A nanobody on a charged helix of an archaeal arginase family protein

The most distinctive residue of this site is a phenylalanine, an aromatic side chain in a loop beside a helix rich in charge. The target is an arginase family protein from Archaea, and the binder is a nanobody, a single antibody domain that usually makes contact through three loops, CDR1, CDR2 and CDR3.

Target sequence: MQIIRVRLVSSEETKGCEKAPVEIIRKLKSIEGNEKRKLLEFGRMNLEEIHVDLKKKEEANYLVFKNSQEIFEKNFKSFFIGGDHSISYSILKAFNKVEKVPLLVIFDAHVDCISCDKLEERGWLRKLVEEGFSEKRVILISSRNFIEEEISFLKKLGIRVFGPDVLQEDLEGVCDLVMERARLSTGFYISIDIDCVDPAHAPGSVYLEPGGLSSRDLIYLIKRLSLLENFRGADIVNINPDKDVNEMTVKLGAKLLSEML
Starting nanobody: QVQLQESGGGLVQAGGSLRLSCAASGSSFTPHAMGWYRQAPGKQREFVAISVRTVTDYAGSVKGRFTISRDNAKNTVYLQMNSLEPEDTAVYYCNVNVQGRLYWGQGTQVTVSA

Residues are counted from the start of each chain as shown. The phenylalanine is Phe162. Near it lie Arg160, Val166 and Asp170, and the neighbouring helical stretch offers acids (Glu172, Asp176, Glu180), bases (Arg181, Arg183) and the greasy Leu177 and Leu184. Structures and outcomes alike are computed, by a model that judges predicted interfaces; none is measured. For the starting nanobody the model settles on no reliable placement, so its contacts cannot be listed.

The first candidate carries three substitutions: tyrosine in place of His32 in CDR1, threonine in place of Val55 in CDR2, and threonine in place of Asn97 in CDR3. The modelled interface deteriorates, and the starting nanobody remains the parent. Threonine is close to valine in size but more polar, so position 55 may prefer a greasier side chain. With no dependable placement before or after, this stays a guess.

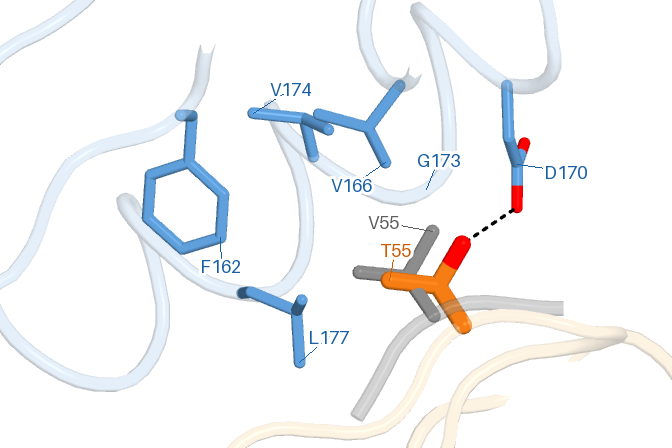
Threonine (orange) in place of Val55 (gray), with target residues Phe162, Val166, Asp170, Gly173, Val174 and Leu177 in blue. The close-ups each come from a single predicted structure, whose polar contacts are dashed; a bond that most other predictions lack is treated as absent in the text.

The second candidate puts asparagine in place of His32, glutamate in place of Ile50 in CDR2, and glutamate in place of Leu102 in CDR3. Again the modelled interface deteriorates, and the parent is kept. Neither version has a trustworthy set of contacts. A plausible cost is the charge brought to position 50, where isoleucine is purely hydrophobic.

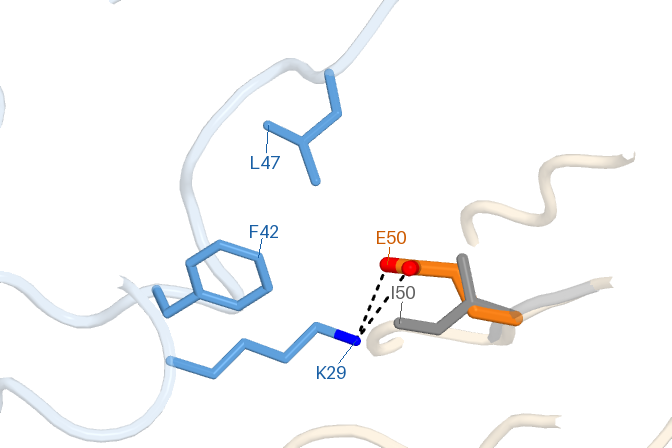
Glutamate in place of Ile50, with the old binder laid onto the new pose and target residues Lys29, Phe42 and Leu47 drawn.

In the third candidate, asparagine stands in place of Thr54, glutamate in place of Asp57, and proline in place of Leu102. The modelled interface deteriorates relative to the same parent. Two substitutions fall in CDR2 and one in CDR3, and the contacts remain uncertain, so the loss cannot be assigned to any one of them.

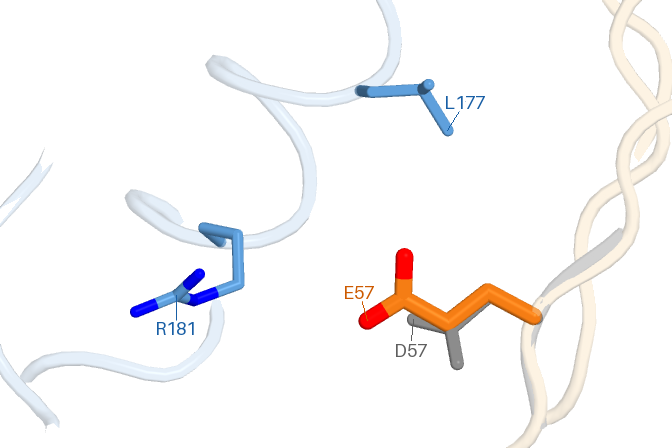
Glutamate in place of Asp57, with the old binder laid onto the new pose and target residues Leu177 and Arg181 drawn.

The fourth candidate tests glutamate in place of Asp57 alone. The modelled interface deteriorates, so aspartate stays in the parent. Here the substitution is isolated: both side chains are acidic, but glutamate is longer. Length, rather than charge, is therefore the likely difficulty, although no reliable contacts are available to confirm it.

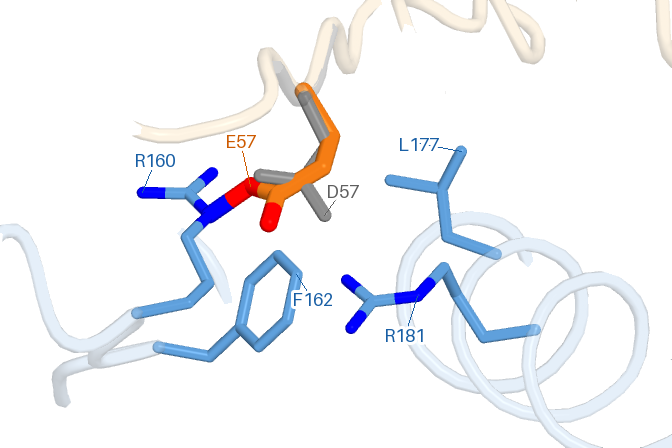
Glutamate in place of Asp57, with target residues Arg160, Phe162, Leu177 and Arg181 drawn.

The fifth candidate has asparagine in place of His32, isoleucine in place of Thr56 in CDR2, and glutamate in place of Asn97. The modelled interface deteriorates, leaving the parent unchanged. The substitutions alter all three loops, adding a greasy side chain in one and a negative charge in another. Without a settled placement, the contacts do not explain the result.

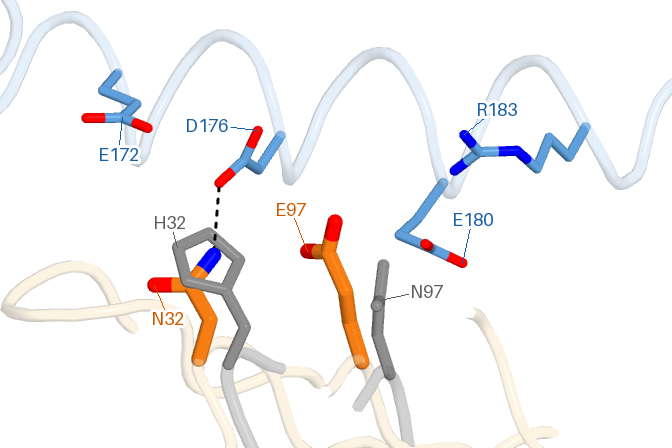
Glutamate in place of Asn97 and asparagine in place of His32, with target residues Glu172, Asp176, Glu180 and Arg183 drawn.

The sixth candidate combines tyrosine in place of His32, asparagine in place of Ile50, arginine in place of Val52 in CDR2, and lysine in place of Asn97. Its modelled interface also deteriorates against the parent. Asparagine, like the glutamate tried earlier, makes position 50 polar, which may again be unfavourable, but three other changes accompany it and no firm contacts separate them.

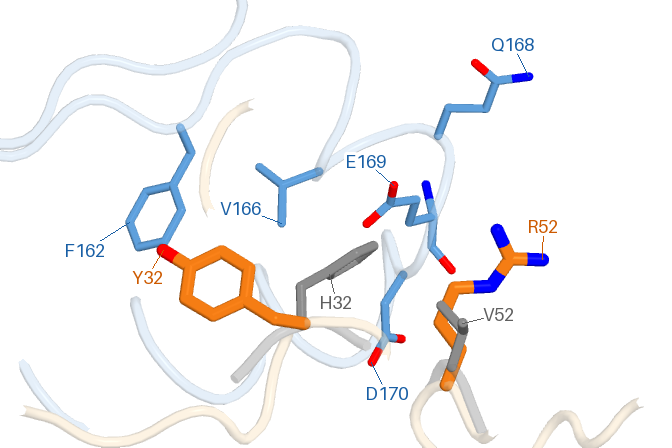
Arginine in place of Val52 and tyrosine in place of His32, with the old binder laid onto the new pose and target residues Phe162, Val166, Gln168, Glu169 and Asp170 drawn.

The seventh candidate places valine in place of Arg53 in CDR2, alanine in place of Asp57, and isoleucine in place of Leu102. The modelled interface deteriorates, and the parent stands. Two charged side chains disappear from CDR2. On a target surface this rich in charge, that may forfeit useful attractions, though the uncertain placement shows none directly.

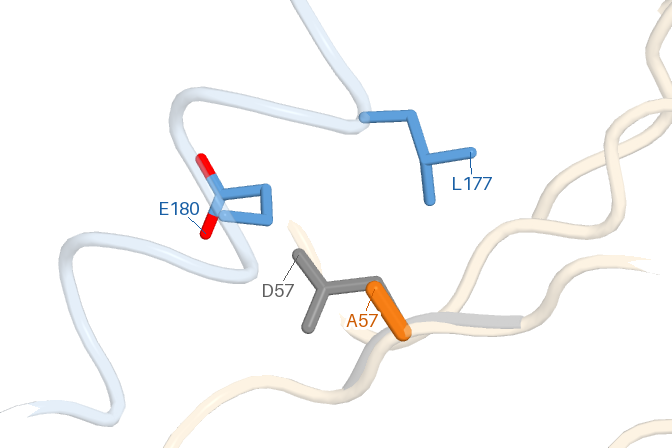
Alanine in place of Asp57, with the old binder laid onto the new pose and target residues Leu177 and Glu180 drawn.

The eighth candidate enlarges three neighbours in CDR2: isoleucine in place of Val55, leucine in place of Thr56, and glutamate in place of Asp57. The modelled interface deteriorates, so none is carried forward. Crowding is a reasonable inference, and glutamate at 57 is already unfavourable by itself, but the contacts are not defined well enough to test either idea.

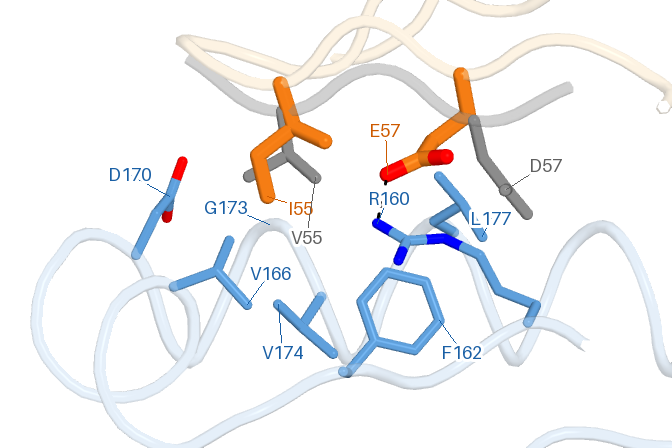
Isoleucine in place of Val55 and glutamate in place of Asp57, with target residues Arg160, Phe162, Val166, Asp170, Gly173, Val174 and Leu177 drawn.

The ninth candidate makes one substitution, leucine in place of Ile50. The modelled interface improves greatly, and this candidate becomes the parent. Leu50 now rests against the target's Leu177, Glu180 and Arg181. The two side chains are equally greasy and differ only in where they branch, so shape probably matters here. The old contacts are unknown, and the size of the gain remains unexplained.

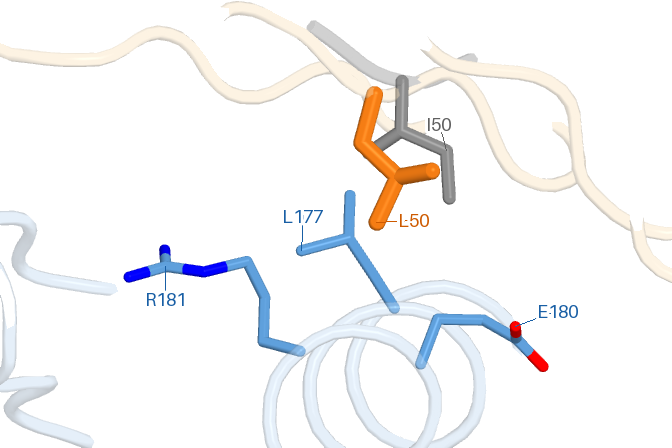
Leucine in place of Ile50, with target residues Leu177, Glu180 and Arg181 drawn.

The tenth candidate adds isoleucine in place of Thr30 in CDR1, and glutamine, leucine and asparagine in place of Asn97, Val98 and Leu102 in CDR3. The modelled interface deteriorates against the new parent. Asn97 had hydrogen-bonded to Glu180 and Leu102 had lain against Arg183; their replacements make only fleeting contact with those two residues. Val55 also loses Phe162. These losses plausibly account for the decline, while positions 30 and 98 show no lasting contact either way.

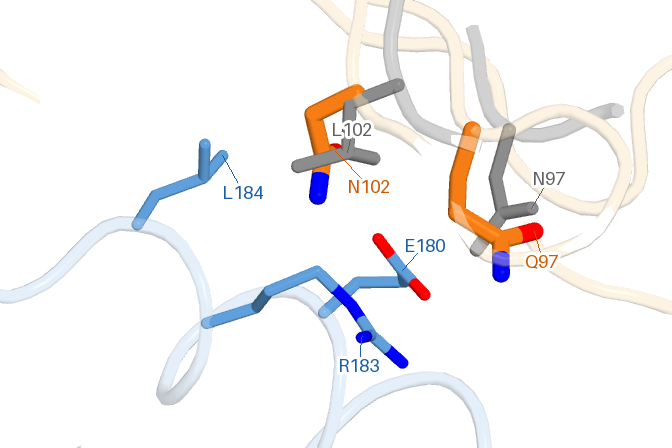
Asparagine in place of Leu102 and glutamine in place of Asn97, with target residues Glu180, Arg183 and Leu184 drawn.

The eleventh candidate puts histidine in place of Arg53, arginine in place of Asn97, and histidine in place of Leu102. The modelled interface deteriorates, and the parent is retained. Arg53 had formed salt bridges with Asp170 and Glu172; His53 still touches them and Gly173, but without the salt bridges, a likely cost. Arg97 gains one with Glu180 yet sits near the like-charged Arg183, and His102 gains a hydrogen bond to Glu180. Elsewhere, Val55 and Asp57 lose Phe162, and Gln44 loses its hydrogen bond to Arg137.

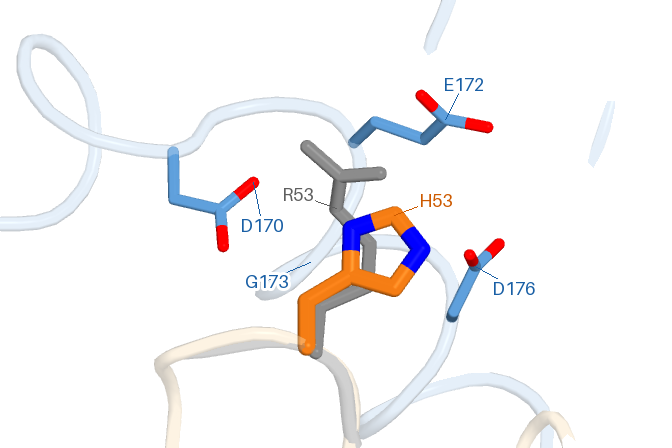
Histidine in place of Arg53, with target residues Asp170, Glu172, Gly173 and Asp176 drawn.

The twelfth candidate tests alanine in place of Val52 alone. The modelled interface deteriorates, so valine stays in the parent. Both side chains lie against Asp176 and Leu177. Alanine is smaller, but the listed contacts are the same and do not explain the loss.

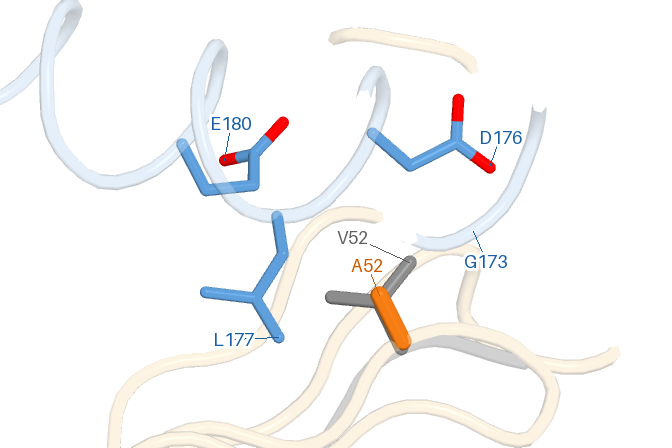
Alanine in place of Val52, with target residues Gly173, Asp176, Leu177 and Glu180 drawn.

The thirteenth candidate has glutamine in place of His32, alanine in place of Val52, and serine in place of Leu102. The modelled interface improves, and all three substitutions enter the parent. His32 gives up a hydrogen bond to Asp176, and Gln32 only grazes Asp176 and Arg224. Ala52 additionally meets Gly173, while Ser102 exchanges contact with Arg183 for a hydrogen bond to Glu180. Since alanine at 52 is unfavourable alone, the gain presumably depends on its companions.

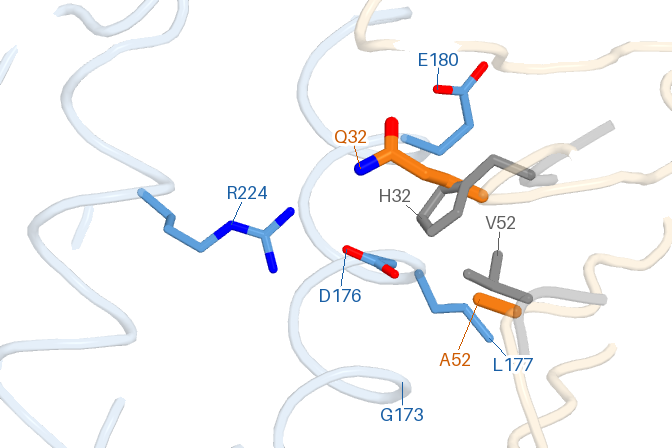
Alanine in place of Val52 and glutamine in place of His32, with target residues Gly173, Asp176, Leu177, Glu180 and Arg224 drawn.

The fourteenth candidate brings threonine in place of Tyr58 in CDR2, and glycine, histidine and lysine in place of Asn95, Asn97 and Arg101 in CDR3. The modelled interface improves, and the four substitutions are adopted. His97 keeps contact with Glu180 and adds contact and a hydrogen bond with Arg183. Against this, the hydrogen bonds from positions 95, 97 and 102 to Glu180 vanish, as does Trp104's contact with Leu184. Positions 58 and 101 show no lasting contact before or after. The new link to Arg183 may help, but the contacts explain the gain only partly.

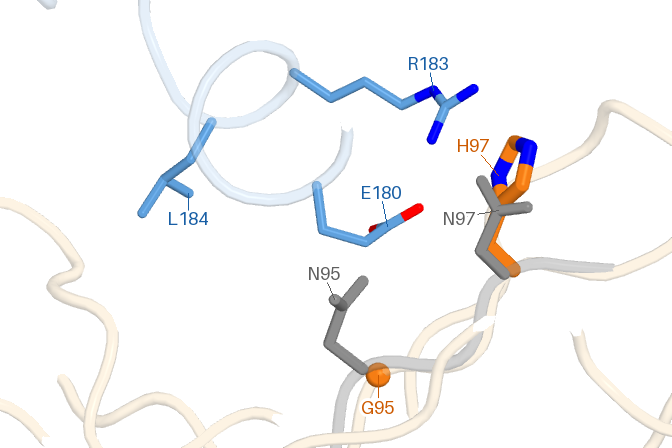
Histidine in place of Asn97 and glycine in place of Asn95, with target residues Glu180, Arg183 and Leu184 drawn.

This fourteenth candidate is the best overall, with a modelled interface far better than that of the starting nanobody and a confident placement.

Final nanobody: QVQLQESGGGLVQAGGSLRLSCAASGSSFTPQAMGWYRQAPGKQREFVALSARTVTDTAGSVKGRFTISRDNAKNTVYLQMNSLEPEDTAVYYCGVHVQGKSYWGQGTQVTVSA

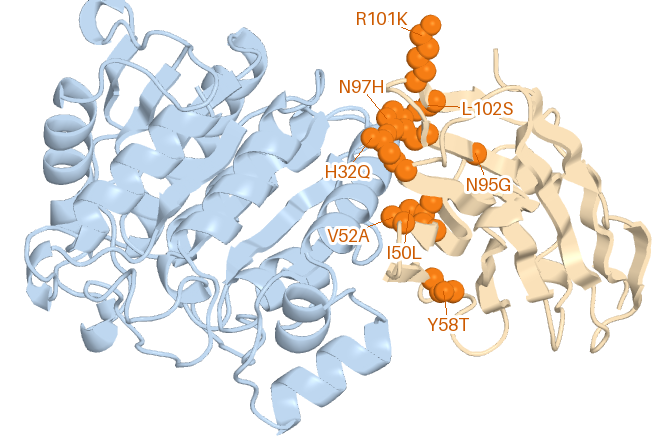
The whole final complex, with the target pale blue, the binder pale orange, and the side chains that differ from the start shown as orange spheres.

For this target, the predictions favor a binder whose CDR2 carries most of the interface. Position 50 wants leucine, against Leu177, Glu180 and Arg181; the candidates with polar side chains there fare worse. Position 53 wants arginine, paired with Asp170 and Glu172. Position 54 suits threonine, which hydrogen-bonds to Asp170 through both backbone and side chain. Position 55 suits valine, in a largely greasy setting that includes Phe162, Val166 and Leu177. Position 57 wants aspartate, joined to Arg160 and Arg181; glutamate is unfavourable even alone. Alanine at 52 is acceptable only in company. In CDR3, histidine at 97 and serine at 102 belong to the best design, but their separate effects are untested. The framework helps too, with Glu46 paired to Lys136, Phe47 against Arg181 and Tyr37 against Leu184. The predictions advise against removing the charges at 53 and 57, lengthening the acid at 57, or making position 50 polar.